# Antibody Fv design against an SMI1/KNR4 family protein from Pseudomonadota

Target sequence: MSNIFLYNLPILPNGFAFPKSYVDTVKNNNIIHIEPWSFLCQDIGMSLSYYGSMLIKYTNHPLIPFAIANDQSGFFNDGYIILACFDGNDTSGDPKVYFHDYGYNGEEPSWENRYHLDNFLTWFELAKAESAQYKAERSELDLVKY

Starting Fv (heavy chain HC and light chain LC, each numbered sequentially): VH: DVQLQESGPSLVKPSQTLSLTCSVTGDDVLKEGMSWIRKFPGNRLEYMGYVNVFYMTSYNPSLKSRISITRDTSKNQYYLDLNSVTTEDTATYYCANFAALYWGQGTLVTVSA VL: DIVLTQSPATLSVTPGNSVSLSCRASQSVKNSLHWYQQKSHESPRLLIKAASQLISGIPSRFSGSGSGTDFTLSINSVETEDFGMYFCQQRKQSPTTFGGGTKLEIK

In silico complex, binder last:
């Protein structure tokens, strides 16, 4: 209420930087398709909308969403939207990855007990493996390359 | 080679929790999720649910209020908990990878007073 | 839930003859329909994925066809090891569901 938002203000947490591995991945036009995940940076409206929602939900531990899964088949996460988010308090330059699960209705764990991955590359390798399984169900001939 | 094996009790009393373990041997299973499927007397198959590499789950809505599927990646194990069982939960229980290329041998669980 | 109806419930055949097993879905599953074999005292075995894609190691006498709501598993020149239960499964939407099965038995 006392705060106003003007589009020319910096919107990322102080000291936060997107990891080089993520930036290199999304700037490369040879984009690996990772269904059911998609990168939010391809859609300015969705990026700003979900980031705004995360700022409201997690006021003291901002999460910066970078990928979304919205599986209409219902097989992944029972069809609820889930976001992969960078830890906005992680100033290492290679931030942890947390998740926001729109299907979760339990008590929120403490941040020390909250499931997370060490960094973007760890998330990306798992997302690629899951995507290979997902694509195999949609007539792609190569199952997951193990 | 990937091999799956179910383990757990063969007899459970009504109202108790049925708990099963799926143990996995072989390379590369860590990059795939695991499903639980059961076969009732009379040869009806039911898909129970699935846990993926991110520990996310998808459950059959008919079971959602009483099922839990979890994993421990460090042990290559997957777990099924089914609460408040009745005699209608008597079935052979299987674990299988999501693509269903690998199945355990199955374990018969009888729910009886 | 998508209901899969398999017919016939039982199919008696003399080895060497060919058979077709039907699976019908209550709504379109596109090509997300899989076929399994389960012999007595064994676990299910995936035969066909995505309506028509034969799984590596499955004999070529098995084939699948169809899309949408009507699917067929065909076995050319049935062999004695082919007797058992056959199930279809849809993976189009959660929950994935199975058909009631067709028993293939010796005539």
């Amino acid at each position: 209420m006392s705060n106003i938002f003007l589009y020319n203000l910096p919107i990322l947490p102080n000291g936060f930087a997107f990891p080089k591995s993520y930036v290199d991945t999304v700037k490369n036009n040879n984009i690996i398709h990772i269904e059911p995940w998609s990168f939010l940076c391809q859609d300015i409206g969705m990026s700003l909308s979900y980031y705004g929602s995360m700022l409201i939900k997690y006021t003291n531990h901002p999460l910066i969403p970078f990928a979304i899964a919205n599986d209409q088949s219902g097989f992944f996460n029972d069809g609820y939207i889930i976001l992969a988010c960078f830890d906005g308090n992680d100033t290492s330059g290679d931030p942890k990855v947390y998740f926001h699960d729109y299907g979760y209705n339990g008590e929120e764990p403490s941040w020390e007990n909250r499931y997370h991955l060490d960094n973007f590359l760890t998330w990306f390798e798992l997302a690629k493996a899951e995507s290979a399984q997902y694509k195999a169900e949609r007539s792609e001939l190569d199952l997951v390359k193990y | 080679d990937v091999q799956l094996q179910e383990s757990g009790p063969s007899l459970v009393k009504p109202s108790q929790t049925l708990s099963l373990t799926c143990s996995v041997t072989g390379d590369d299973v860590l990059k795939e999720g695991m499903s639980w499927i059961r076969k009732f007397p009379g040869n009806r198959l039911e898909y129970m649910g699935y846990v993926n590499v991110f520990y996310m789950t998808s459950y059959n809505p008919s079971l959602k209020s009483r099922i839990s599927i979890t994993r421990d990646t460090s042990k290559n194990q997957y777990y099924l908990d089914l609460n408040s069982v009745t005699t209608e939960d008597t079935a052979t229980y299987y674990c299988a990878n999501f693509a269903a290329l690998y199945w355990g041998q199955g374990t018969l669980v009888t729910v009886s007073a | 839930d998508i209901v899969l109806t398999q017919s016939p419930a039982t199919l008696s055949v003399t080895p060497g003859n060919s058979v077709s097993l039907s699976c019908r879905a209550s709504q379109s599953v596109k090509n997300s329909l899989h076929w399994y074999q389960q012999k007595s005292h064994e676990s299910p075995r995936l035969l066909i994925k995505a309506a028509s894609q034969l799984i590596s190691g499955i004999p070529s006498r098995f084939s699948g066809s169809g899309s949408g709501t009507d699917f067929t598993l065909s076995i050319n020149s049935v062999e004695t090891e082919d007797f058992g239960m056959y199930f279809c499964q849809q993976r189009k939407q959660s929950p994935t569901t199975f058909g009631g099965g067709t028993k293939l038995e010796i005539k």

All structures here are computed models, and every effect on binding is an estimate that has not been tested experimentally.

## LC R91L and LC S94N

Together, these CDR-L3 mutations leave predicted binding about unchanged, so the starting Fv remains the working design. LC Arg91 forms a salt bridge with target Glu137, whereas leucine keeps only a backbone hydrogen bond, to target Arg138. HC Phe98 also loses contact with target Phe75. LC Asn94 behaves like the original serine, bonding backbone to backbone with target Ser73 and lying against target Gly74 and Phe75.

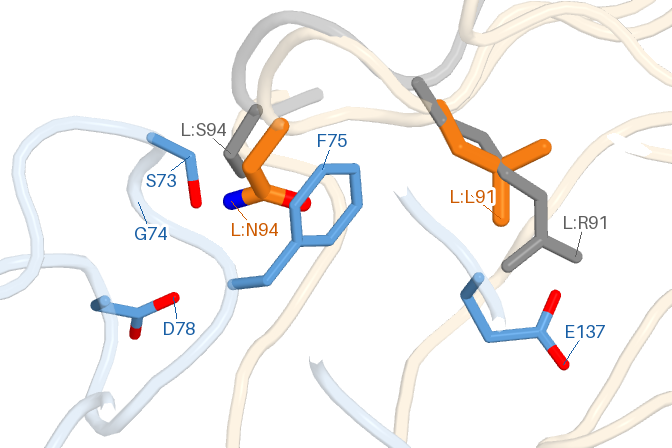
LC R91L and S94N near target Ser73, Gly74, Phe75, Asp78 and Glu137, with old side chains in gray, new ones in orange and target residues in blue. The close-ups each come from a single predicted structure, whose polar contacts are dashed; the text follows the consensus of the predictions, so the two can differ.

## LC R91L

On its own, R91L is predicted to impair binding and is dropped. The salt bridge is gone, LC Leu91 only grazes target Phe75 and Glu137, and HC Phe98 again leaves target Phe75. The acidic Glu137 probably prefers a positive partner. LC S94N seems to offset this loss in the previous candidate, though its contacts do not show how.

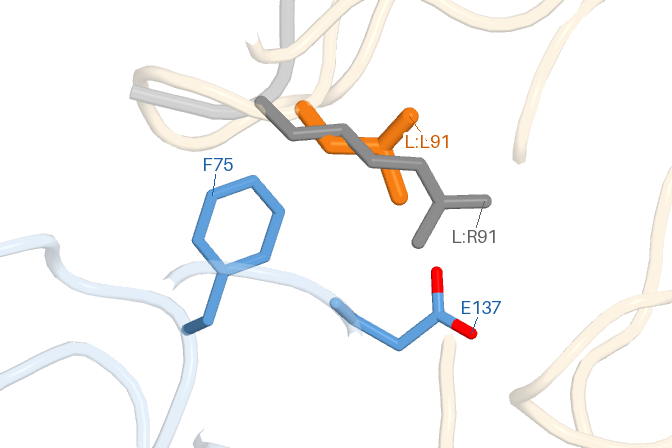
LC R91L with target Phe75 and Glu137.

## HC V53E and LC S94W

The calculation strongly disfavors this pair, and it is discarded. In the working design, HC Val53 in CDR-H2 rests against target Leu126, and LC Ser94 fits against the target's Ser73–Phe75 loop. The candidate cannot be placed reliably on the target, so its contacts are unknown. A charge beside leucine or a bulky ring against the loop could each be responsible.

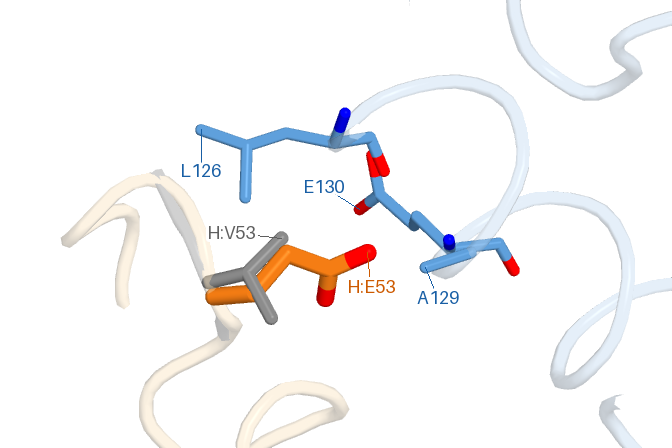
HC V53E, laid onto the working design's pose, with target Leu126, Ala129 and Glu130.

## HC V29I and HC K31Y

These CDR-H1 mutations are predicted to improve binding, and both enter the working design. HC Lys31 contacts target Ala129, while tyrosine covers Leu126 as well. A ring plausibly suits this nonpolar stretch of helix. HC residue 29 has no stable target contact as either valine or isoleucine, but an indirect contribution cannot be excluded. Elsewhere, LC Lys92 gains a backbone hydrogen bond to target Arg138, and HC Phe98 loses target Phe75.

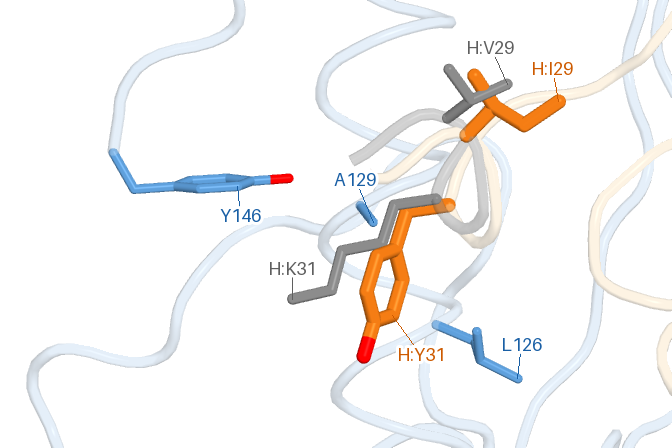
HC V29I and K31Y with target Leu126, Ala129 and Tyr146.

## LC T96I

Isoleucine at this CDR-L3 position is disfavored by the calculation, so threonine stays. Both side chains contact target Phe75, but in the candidate LC Ser94 loses its hold on that ring. The larger isoleucine may shift the fit around it. New contacts from LC Asn31 and Ala50 to target Glu140 apparently do not compensate.

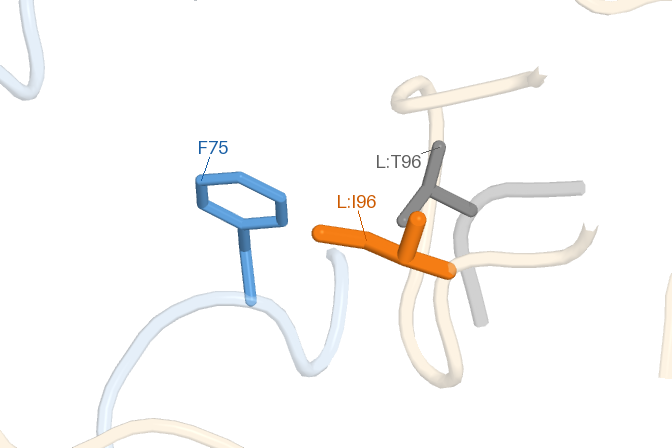
LC T96I with target Phe75.

## LC N31G

Predicted binding is about the same with N31G, which is not adopted. LC Asn31 in CDR-L1 lies against target Ser139. Glycine instead makes a backbone hydrogen bond to target Asp142, which LC Ser32 also engages. LC Ala50 takes over at target Ser139, and LC Lys92 loses its bond to target Arg138. This edge of the interface seems to trade contacts at little cost.

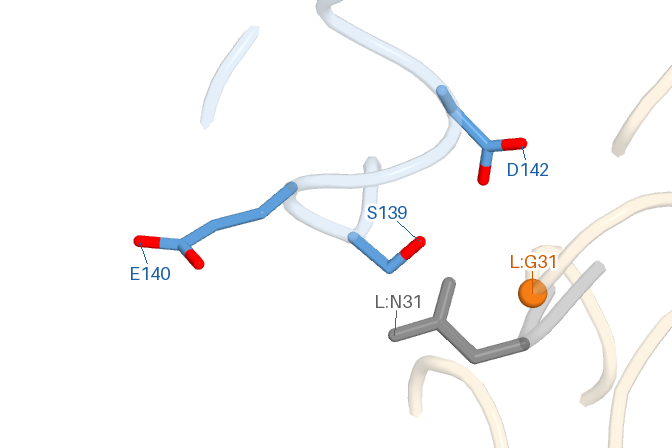
LC N31G with target Ser139, Glu140 and Asp142.

## LC S32F and LC K92L

The calculation favors this candidate, and it becomes the working design. LC Ser32 in CDR-L1 only brushes target Glu137 and Ser139, whereas phenylalanine settles against target Arg138, whose long side chain offers a surface for a ring. In CDR-L3, LC Leu92 makes only light contact and lacks lysine's backbone bond to Arg138 in this model. HC Leu30 gains target Leu126, and HC Phe98 regains target Phe75. Added nonpolar contact may explain the gain, but neither mutation is tested alone.

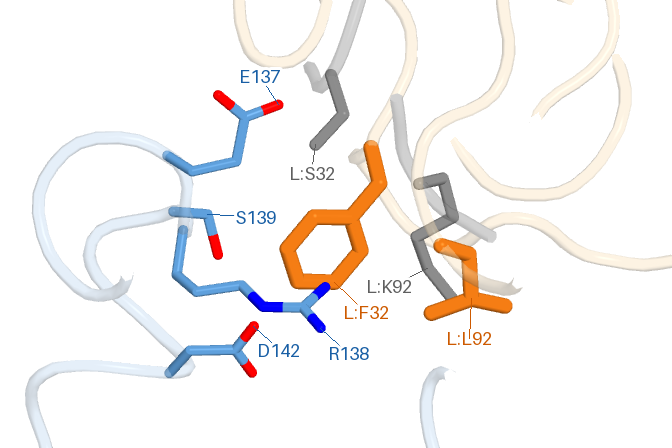
LC S32F and K92L with target Glu137, Arg138, Ser139 and Asp142.

## HC Y59W

Y59W in CDR-H2 is predicted to impair binding and is set aside. Tryptophan preserves tyrosine's backbone hydrogen bond to target Asp78, but framework HC Lys64 loses its salt bridge to that residue, and HC Leu30 leaves target Leu126. The larger ring may disturb the arrangement around Asp78. HC Glu32 and Met56 gain contacts with target Gln133 and Asn77, respectively, without rescuing the candidate.

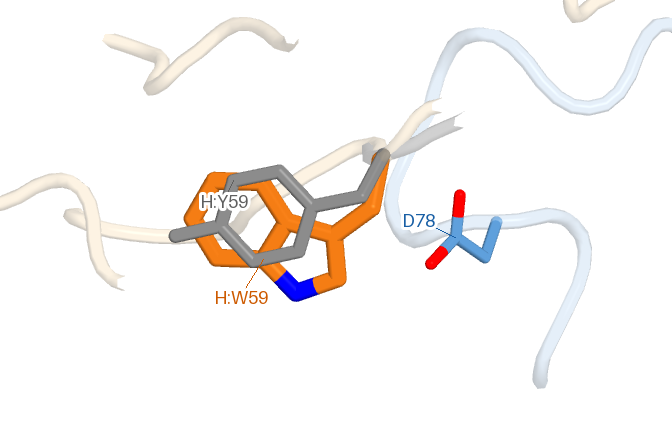
HC Y59W with target Asp78.

## HC G33T and LC K49I

The calculation is essentially indifferent to this pair, and neither mutation is kept. HC Gly33 in CDR-H1 scarcely reaches target Gln133, while threonine bonds to it through the backbone. In the LC framework, Ile49 cannot reproduce lysine's hydrogen bond to the backbone of target Ala136. HC Ser58 and Tyr59 lose their bonds to target Gly74 and Asp78, respectively, and target Glu137 trades contact with HC Phe98 for LC His34. Gains and losses may roughly cancel.

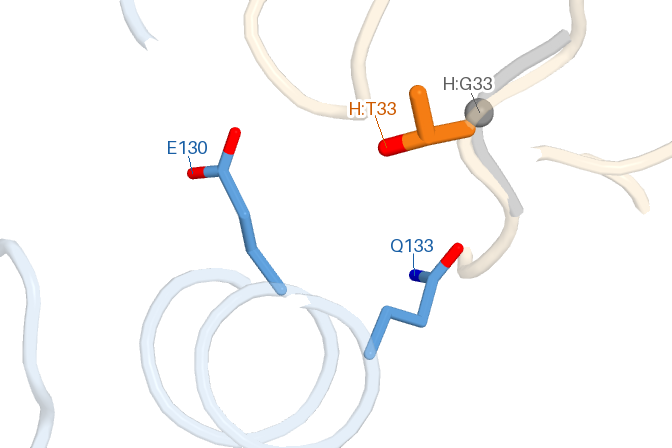
HC G33T with target Glu130 and Gln133.

## HC Y55H

Histidine at this CDR-H2 position is predicted to improve binding and is carried forward. Like tyrosine, it rests against target Tyr115, and the only added contact is between LC Phe32 and target Glu137. The smaller ring may fit more comfortably, although the contacts offer little explanation.

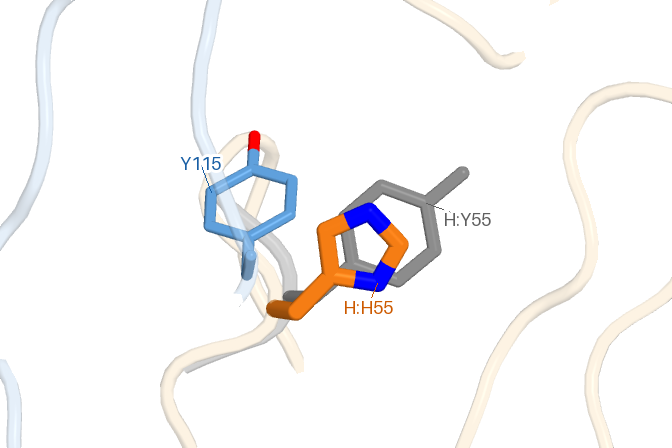
HC Y55H with target Tyr115.

## HC E32H

E32H in CDR-H1 is favored by the calculation and joins the working design. HC Glu32 skims target Gln133, histidine makes no lasting target contact, and LC Phe32 loses target Glu137. Contacts therefore do not account for the gain. One possibility is that removing a negative charge helps near a helix bearing target Glu125, Glu130 and Glu137.

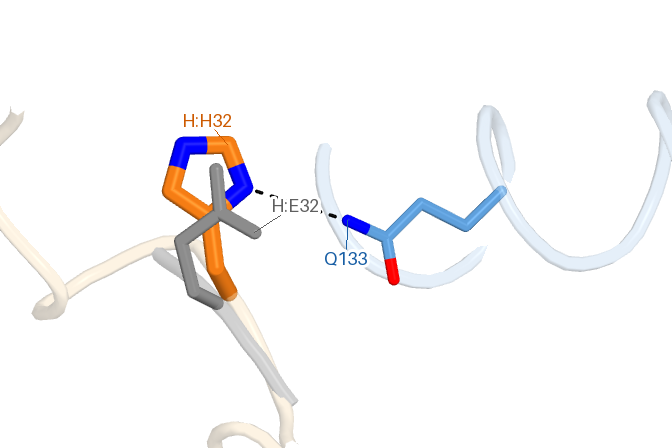
HC E32H with target Gln133.

## HC G33R and LC R91E

This combination is predicted to impair binding severely and is rejected. Unlike glycine, HC Arg33 forms salt bridges with target Glu130 and Glu137. However, LC Glu91 replaces arginine's salt bridge with a negative charge close to Glu137. HC Tyr31 and Tyr50 gain hydrogen bonds, while HC Ser58, HC Phe98 and LC Leu92 lose interactions with target Gly74, Phe75 and Arg138, respectively. Repulsion would fit the result for LC R91L alone, but crowding by HC Arg33 may also contribute.

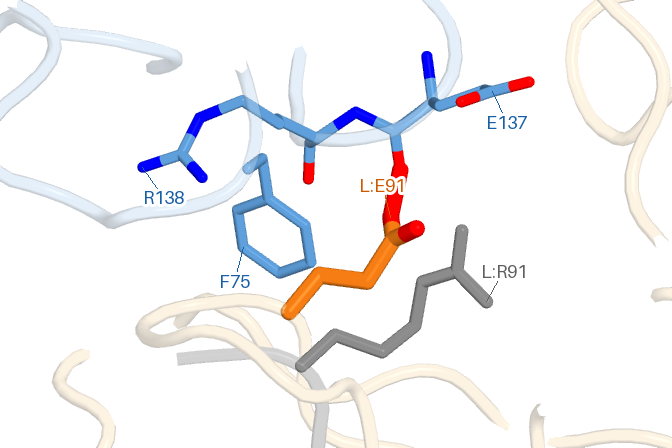
LC R91E with target Phe75, Glu137 and Arg138.

## LC F32L

Leucine makes no appreciable difference to predicted binding, and phenylalanine is retained. LC Phe32 lies against target Arg138, whereas leucine finds target Leu141. The position appears to accept either nonpolar side chain, so the ring is probably not essential.

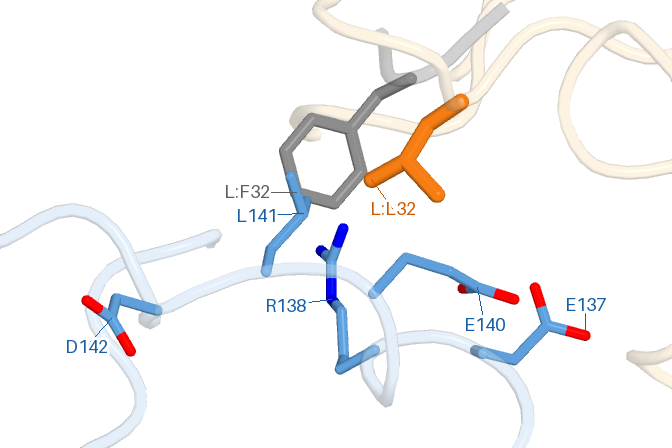
LC F32L with target Glu137, Arg138, Glu140, Leu141 and Asp142.

## HC Y31D and LC S94D

The paired aspartates are heavily disfavored by the calculation and are not kept. HC Tyr31 spans target Glu125, Leu126 and Ala129, but aspartate reaches only Leu126, which HC Leu30 no longer contacts. LC Asp94 loses serine's backbone bond to target Ser73 and its contact with Phe75, and sits close to the like charge of target Asp78. HC His32 does gain target Gln133. Lost surface contact and repulsion are both plausible causes, and this candidate cannot separate them.

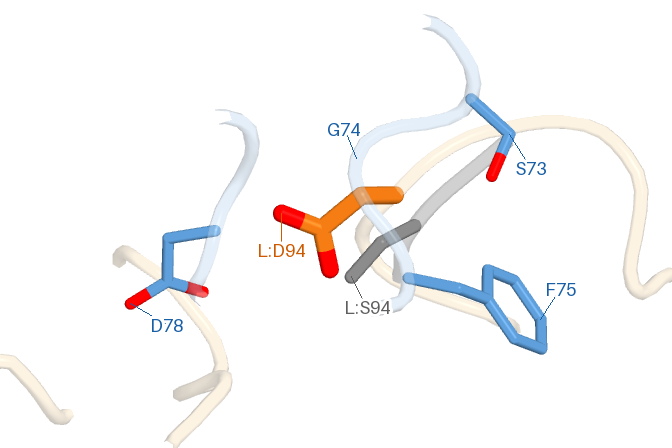
LC S94D with target Ser73, Gly74, Phe75 and Asp78.

## HC A99Y and LC Q93I

Predicted binding holds roughly level with these mutations, so the working design is unchanged. In CDR-H3, HC Ala99 hardly meets target Glu137, while tyrosine spreads across target Gln133, Tyr134 and Glu137. Its neighbor HC Phe98 loses Glu137, so the new ring may partly replace an existing contact. LC residue 93 in CDR-L3 remains marginal to the target's Ser73–Phe75 loop with either side chain.

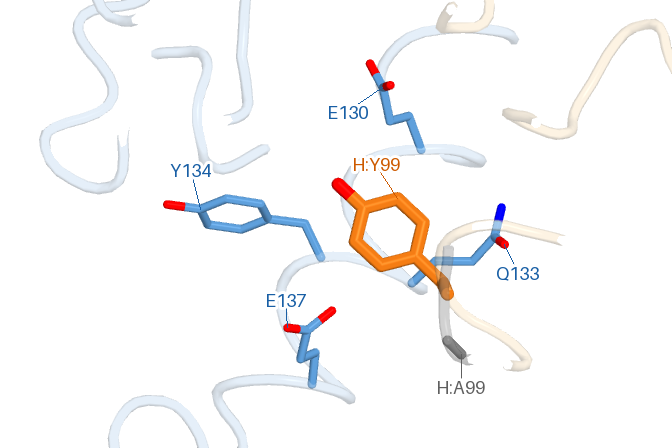
HC A99Y with target Glu130, Gln133, Tyr134 and Glu137.

## HC H32K and HC F98L

The calculation disfavors this candidate, and it goes no further. HC Phe98 in CDR-H3 spans target Phe75 and Glu137, whereas leucine contacts Gln133 instead. HC Lys32 brushes target Gln133, where histidine has no stable contact, and the backbones of HC Tyr31 and Gly33 gain bonds to that residue. Losing the aromatic ring is a plausible cost, but the lysine may share responsibility.

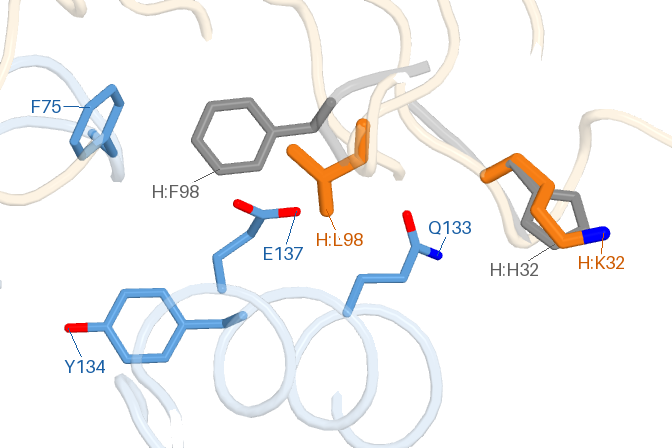
HC H32K and F98L with target Phe75, Gln133, Tyr134 and Glu137.

## HC L30F

L30F in CDR-H1 has little effect on predicted binding, and leucine stays. Phenylalanine keeps the contact with target Leu126 and extends to Thr122, while HC Tyr31 loses target Glu125. The larger side chain seems to redistribute contact along the helix without a net benefit.

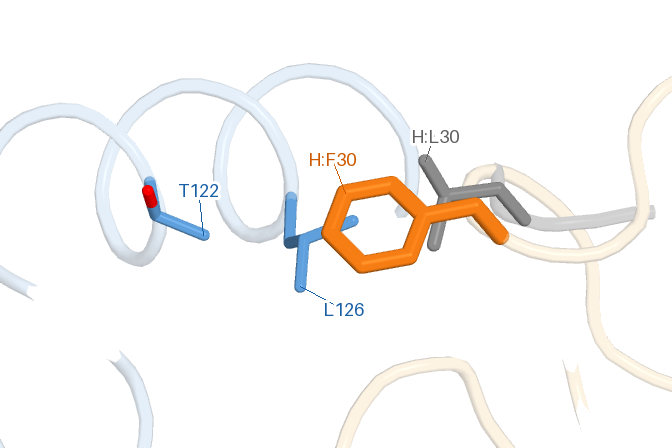
HC L30F with target Thr122 and Leu126.

## The resulting design and what the target favors

The best design carries HC V29I, K31Y, E32H and Y55H with LC S32F and K92L. It is predicted to bind far better than the starting Fv, and its interface is modeled with confidence.

Final sequence: VH: DVQLQESGPSLVKPSQTLSLTCSVTGDDILYHGMSWIRKFPGNRLEYMGYVNVFHMTSYNPSLKSRISITRDTSKNQYYLDLNSVTTEDTATYYCANFAALYWGQGTLVTVSA VL: DIVLTQSPATLSVTPGNSVSLSCRASQSVKNFLHWYQQKSHESPRLLIKAASQLISGIPSRFSGSGSGTDFTLSINSVETEDFGMYFCQQRLQSPTTFGGGTKLEIK

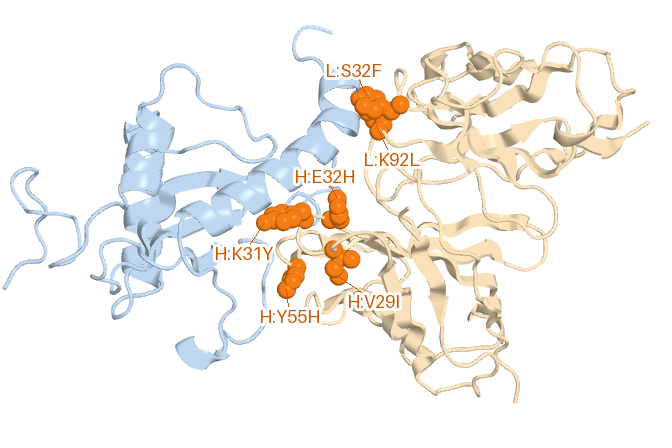
The whole final complex, with the target in pale blue, the binder in pale orange and side chains that differ from the start as orange spheres.

The modeled interface has a nonpolar core in CDR-H2. HC Phe54 lies among target Trp37, Phe99, Leu117, Trp123, Leu126 and Ala127, with HC Met56 alongside at Trp37, Ile82 and Phe99. Neither is varied, so their importance is inferred from contacts alone. Around them, the favored design covers target Leu126 with HC Leu30, Tyr31 and Val53, and the predictions prefer histidine to tyrosine at HC 55, against target Tyr115.

The predictions also favor keeping positive partners for the target's acids: LC Arg91 for Glu137 and HC Lys64 for Asp78, which HC Ser58 and Tyr59 also hydrogen-bond. Around target Phe75, they support an aromatic HC Phe98, a small polar LC residue 94, and threonine over isoleucine at LC 96. Either phenylalanine or leucine serves at LC 32.

Acidic side chains are the main thing the predictions advise against. Every strongly disfavored candidate introduces one, at HC 31, HC 53, LC 91 or LC 94, though always alongside another mutation, and replacing HC Glu32 with histidine is favored. Extra bulk at HC 59 is also disfavored, and added contacts at the edges bring no clear predicted gain when they displace existing ones.